How does a binder grip a surface where oily patches lie among charged side chains? This site on a bacterial YbjN domain-containing protein mixes aromatic rings with acids and bases, and any charge that a nanobody buries there needs a partner to replace the water it loses. All the structures, and every gain, loss or unchanged result, are computed estimates rather than measurements.

The target sequence is: MSELFSNSDVAVLERRITEWLFAMKDRNEAIAAVDKDQENHQRWYVRLRGEEKEFTTVWLTLGQRTLRYETYVMPAPEENAEALYEHVLRRNESLVGAHFSIGVEDAIFLRGELPLRLVDEPELDRVVGTLYATVERVFPAIIRIGFASKFAD

The starting nanobody is: EVQLLESGGGEVQPGGSLRLSCAASGFYIFFFRYSWYRQAPGKQREWVSTIGFRRREKYAESVKGRFTISRDNAKNTLYLQMSSLRAEDTAVYYCATSDGVEIREEPDEYPYWGQGTLVTVKP

Mutations are always in the nanobody. Each variant is made from, and compared with, the best design so far, called the parent.

What happens when F53R in CDR2 joins E109D and Y112M in CDR3? F53 makes a backbone hydrogen bond to target E105, E109 sits near the similarly charged target D37, and Y112 rests on target F55. Predicted affinity decreases, and the parent stays. The variant cannot be placed reliably, so the loss of two aromatic rings is only a possible cause.

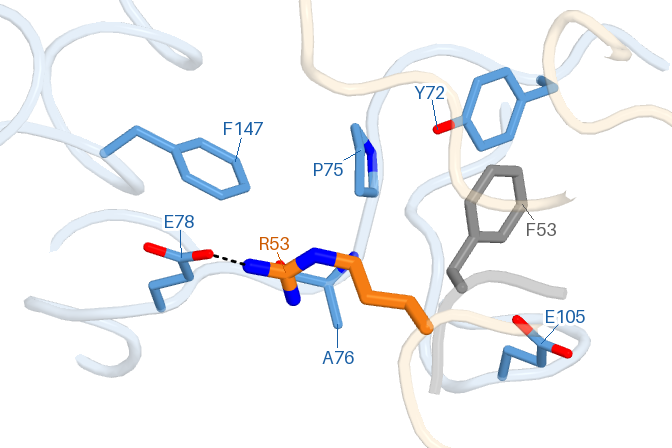
F53R near target Y72, P75 and E105, with the old side chain gray, the new one orange and target residues blue. Throughout, dashed lines are the polar contacts of just the one model drawn; only those that persist from model to model count as bonds in the text.

How does CDR3 respond to D99N, V101Y and R104V? D99 forms a salt bridge with target R47, V101 nestles against target Y72, V104 and F109, and binder R104 pairs with target D37. The set is expected to reduce affinity and is dropped. No dependable pose emerges to show whether lost charges or the bulkier tyrosine matter more.

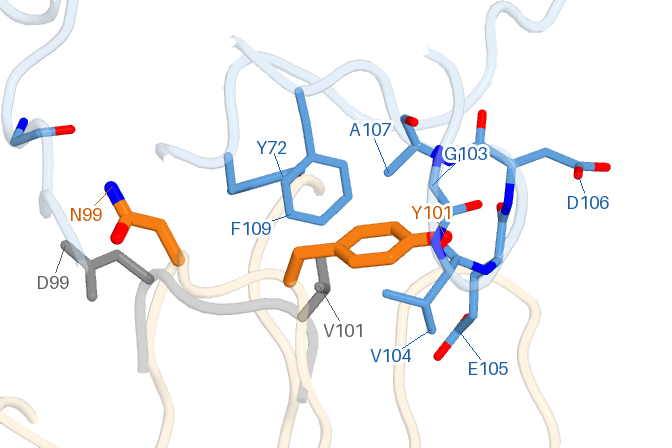
V101Y and D99N, overlaid on the parent's pose, near target F55, Y72 and F109.

What about F31M in CDR1 with D108S in CDR3? F31 contacts target P75, F139 and I143, while D108 grazes target Y45. Predicted affinity increases, making this the parent. M31 keeps those contacts and a backbone hydrogen bond to target Y72, and also reaches target M74; binder R33 gains a salt bridge to target E105. Flexible methionine may fit better, though removing the acid at 108 could also contribute.

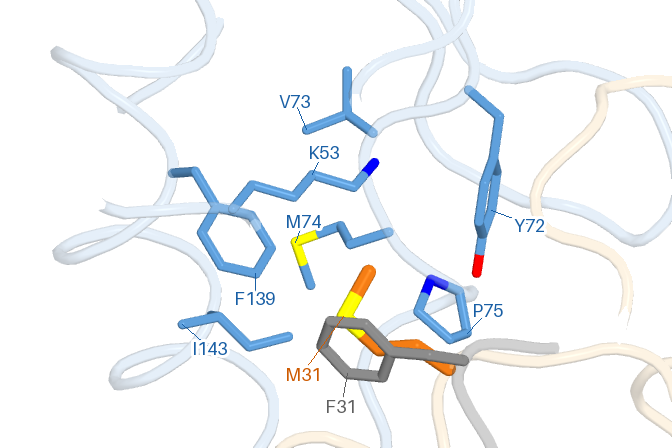
F31M among target M74, P75, F139 and I143.

What follows from Y28A and F30P in CDR1? Y28 lies against target F139, I143 and F151, and F30 against target I143, F147 and K150. Predicted affinity decreases, so both rings stay. There is no trustworthy pose, but the pair plausibly removes hydrophobic cover from the target's helical patch, and proline may distort the loop.

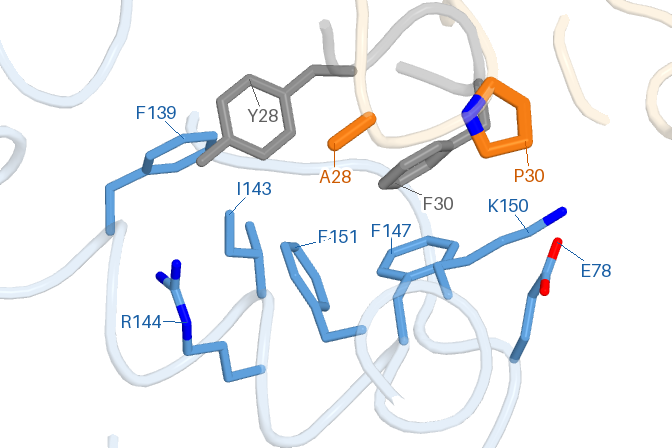
F30P and Y28A beside target F139, I143, F147 and F151.

What if arginines enter through F30R and P111R? F30 covers that same patch, and P111 in CDR3 leans on target F55. The pair is expected to reduce affinity greatly and is discarded. Its binding geometry is uncertain, although long, charged side chains could be awkward at either nonpolar contact.

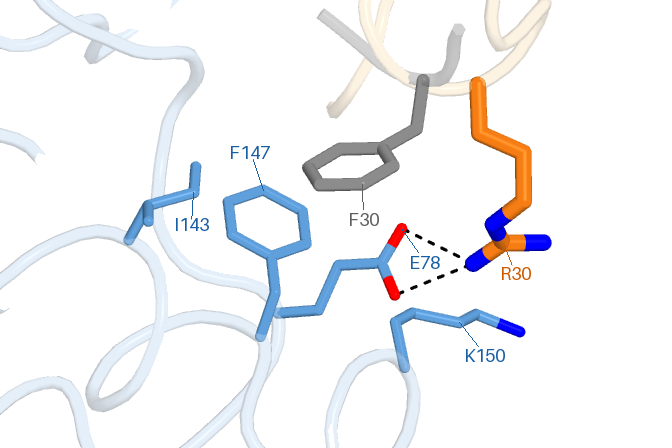
F30R near target E78, I143, F147 and K150.

What comes of removing two CDR3 acids with E106Q and E109V? E106 touches target Q38, while E109 contacts target Y45 and W59 and has a backbone hydrogen bond to target R47. This is expected to enhance affinity, and both mutations carry forward. Q106 hydrogen-bonds to the backbone of target K36 and Q38, V109 rests on target Y45, and binder S108 now bonds to target D35. Glutamine can donate hydrogen bonds that glutamate cannot, and less negative charge probably suits this acidic stretch.

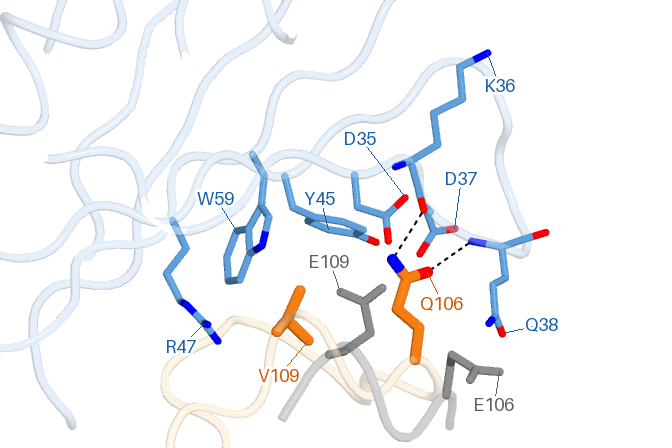
E106Q and E109V near target K36, D37, Q38 and Y45.

How do V101D and E105K fare in CDR3? V101 now touches target W59, and binder E105 has no lasting partner. Predicted affinity is essentially unchanged, and the parent stays. D101 forms a salt bridge with target R111 but also approaches the acidic target E70, so attraction and repulsion may cancel. K105 only brushes target E39.

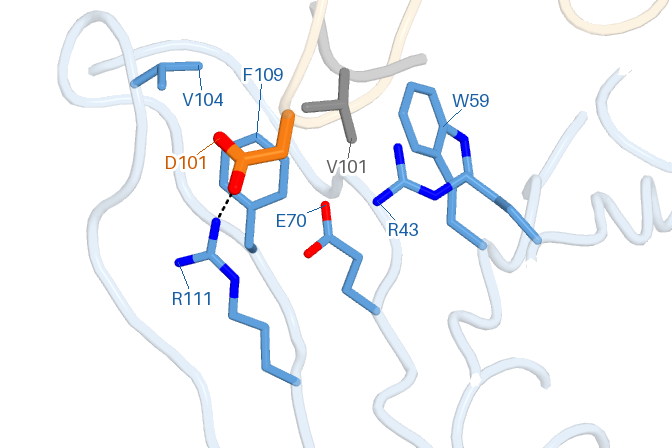
V101D among target W59, E70, F109 and R111.

What do Y28N, R104Q and Q106R do together? Y28 contacts target F139 and F151, R104 skims target Y45, and Q106 holds the target backbone at K36 and Q38. Predicted affinity decreases, and none is kept. R106 gains salt bridges to target D37 and E39, but the backbone bonds vanish, and neither N28 nor Q104 finds a stable contact. The new ion pairs apparently do not repay those losses.

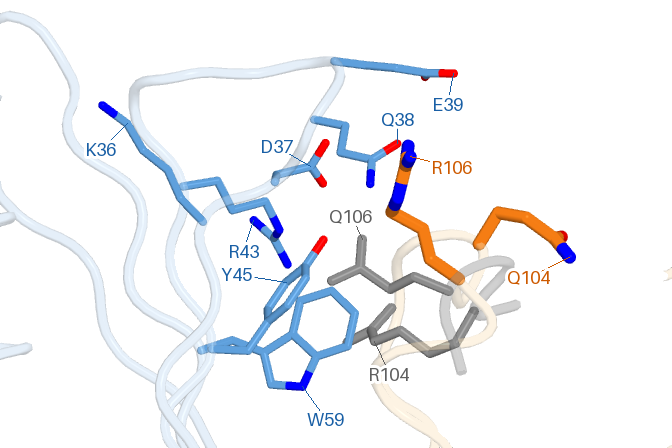
Q106R and R104Q near target D37, Q38, E39 and Y45.

And R104V, E105T and P111D, all in CDR3? Binder R104 and E105 make little or no contact, while P111 sits on target F55. Predicted affinity increases, giving a new parent. Binder V104 settles against target W59, T105 brushes target E39, and D111 adds a salt bridge to target R47 while still touching F55. Binder D99 also pairs with target K53. Both packing and charge pairing could help, and their shares cannot be separated.

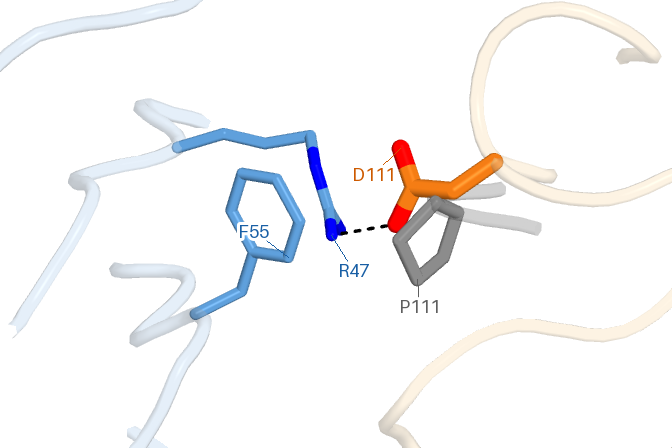
P111D beside target R47 and F55.

What if G52T and R56T in CDR2 accompany the reversal D111P? G52 grazes target E105, R56 lies against it, and D111 pairs with target R47. The combination is expected to enhance affinity and becomes the parent. Both threonines hydrogen-bond to target E105, P111 rests against target R47 and F55, and binder Y28, F30 and F53 gain hydrophobic contacts. Short hydroxyl side chains around the carboxylate may outweigh the lost salt bridge, although proline could also help by stiffening CDR3.

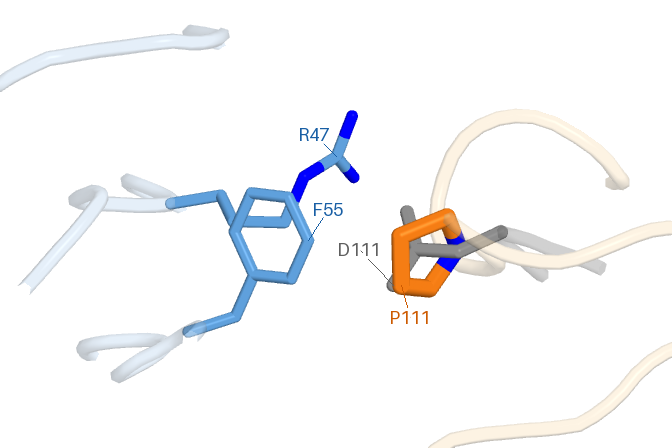
D111P beside target R47 and F55.

What does trimming two side chains with R54A and I103A do? R54 in CDR2 has a backbone hydrogen bond to target E105 and a salt bridge to target D106, whereas I103 in CDR3 has no persistent contact. Predicted affinity holds about level, and the parent is retained. A54 still touches target E105 but makes neither bond, suggesting that the salt bridge is worth little overall.

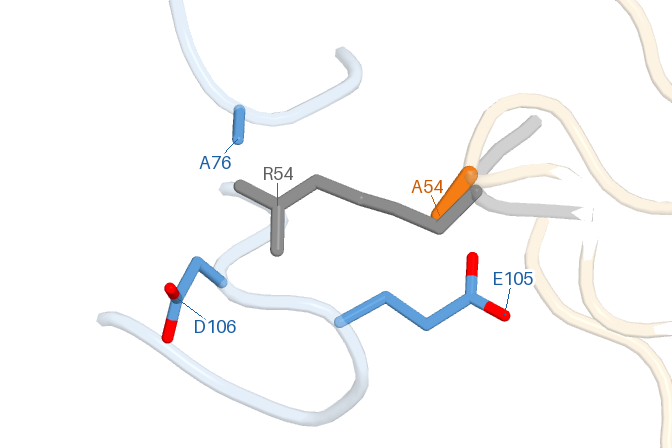
R54A near target A76, E105 and D106.

How does CDR1 take Y28L and F32Y? Y28 spans target F139, I143 and F151, while F32 has no regular partner. Predicted affinity decreases, and the variant is set aside. L28 misses target I143, Y32 scarcely reaches target E54, and binder F53 leaves target F147. Leucine may cover this patch less fully than a broad aromatic ring.

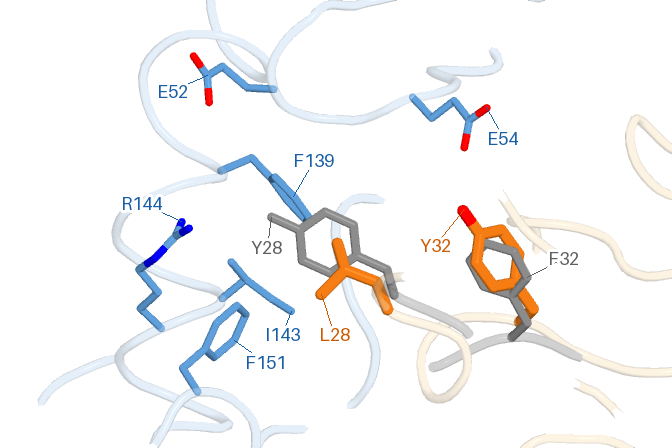
Y28L and F32Y with target E54, F139, I143 and F151.

What results from Q106V with P111M? Q106 bonds to the backbone of target K36 and Q38, and P111 contacts target R47 and F55. Predicted affinity decreases sharply, so the parent stands. V106 merely grazes target W59, and M111 has no stable contact. Valine's side chain cannot hydrogen-bond, and CDR3 seems to lose two footholds at once.

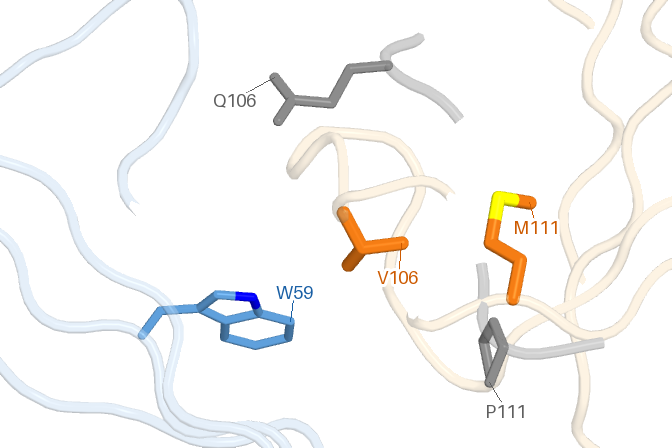
Q106V and P111M with target W59, the parent overlaid on the variant's pose.

What about M31L with P111A? M31 touches target P75 and F139, and P111 again meets target R47 and F55. These mutations are expected to reduce affinity greatly and are not kept. Yet both new residues retain those partners, and L31 adds target M74 and a backbone bond to target Y72. The local contacts do not explain the drop, though elsewhere binder T56 loses its bond to target E105, and binder F30 and F53 each lose an aromatic neighbor.

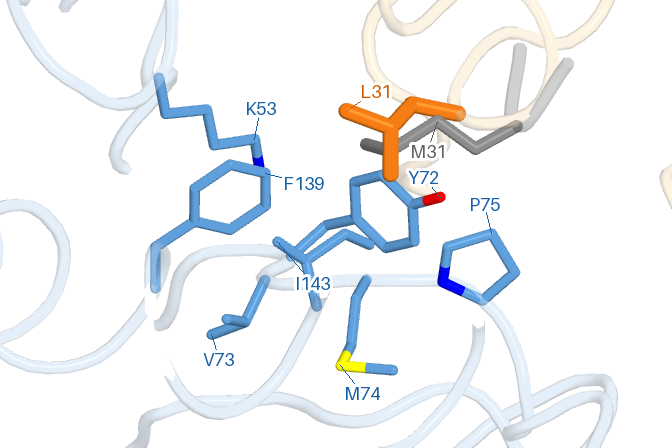
M31L among target Y72, M74, P75 and F139.

What if one ring leaves and another arrives, through F30I and D99F? F30 contacts target I143, F147, K150 and F151, while D99 pairs with target K53 and touches target Y72. Predicted affinity decreases, leaving the parent in place. I30 reaches only target K150, and F99 lies against target K53 and Y72 with no charge to offer. Either thinner packing or the missing salt bridge could be responsible.

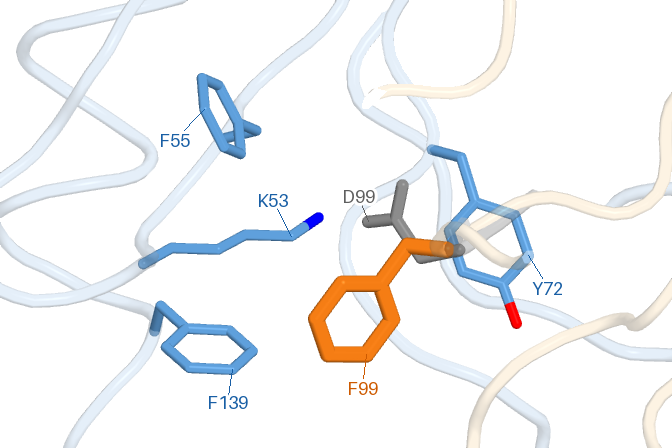
D99F near target K53, F55 and Y72.

How do the larger side chains of V101I and S108R fare? V101 fits among target Y72, V104, E105 and F109, and S108 makes a backbone hydrogen bond to target R47. Predicted affinity decreases steeply, and neither carries forward. R108 gains a salt bridge to target D35, but I101 keeps only target Y72 and F109, and binder T56 loses its bond to target E105. The extra bulk may shift the binder's seating.

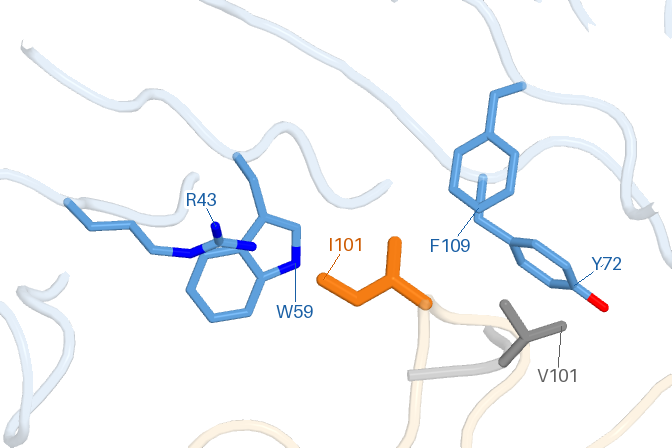
V101I near target W59, Y72 and F109, the parent overlaid on the variant's pose.

What happens when R54A is paired with S98A in CDR3? R54 engages target E105 and D106, and S98 has no sustained target contact. The pair is expected to enhance affinity and is kept. A54 gives up the salt bridge but retains the backbone bond to target E105, while binder S108 gains hydrogen bonds to target Y45. Since R54A with I103A is neutral, the difference may lie in S98A or in keeping I103. A98 has no lasting contact either, so any effect it has is probably indirect.

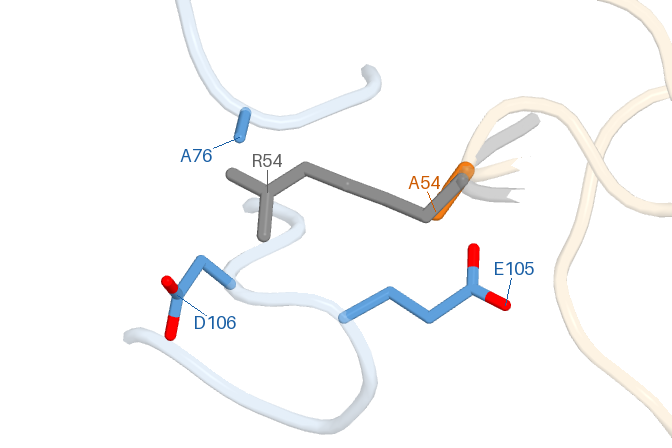
R54A beside target A76, E105 and D106.

This variant is the best overall, with a confidently modelled interface and a large increase in predicted affinity over the start. It carries F31M, G52T, R54A, R56T, S98A, R104V, E105T, E106Q, D108S and E109V.

Its sequence is: EVQLLESGGGEVQPGGSLRLSCAASGFYIFMFRYSWYRQAPGKQREWVSTITFARTEKYAESVKGRFTISRDNAKNTLYLQMSSLRAEDTAVYYCATADGVEIVTQPSVYPYWGQGTLVTVKP

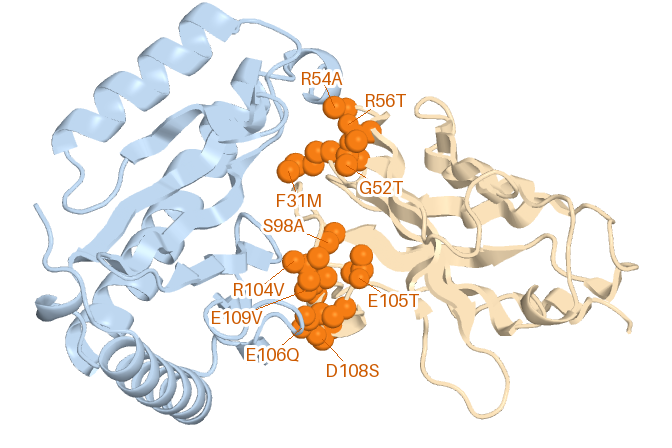
The whole final complex, with the target pale blue, the binder pale orange and side chains that differ from the start as orange spheres.

What, then, does this target want? The predictions favor aromatic rings at binder positions 28 and 30 over the target patch of F139, I143, F147 and F151, with methionine at 31 alongside. In CDR2 they favor short hydrogen-bond donors at 52 and 56 around target E105, while alanine suffices at 54.

In CDR3, the favored pattern is an acid at 99 facing target K53, a compact valine at 101 against target Y72 and F109, and valines at 104 and 109 on target W59. Neutral polar residues suit the target's acidic edge, with glutamine at 106 holding the backbone of target K36 and Q38, and serine at 108 bonding to target D35 and Y45. At binder position 111, beside target R47 and F55, both proline and aspartate appear in improved designs.

The predictions disfavor variants that strip the rings from 28 or 30, replace Q106, remove the acid at 99, enlarge 101, or put arginine, methionine or alanine at 111. Because the mutations come in groups, these preferences are inferences. Across them, an added salt bridge does not reliably raise predicted affinity when packing or hydrogen bonds are lost with it.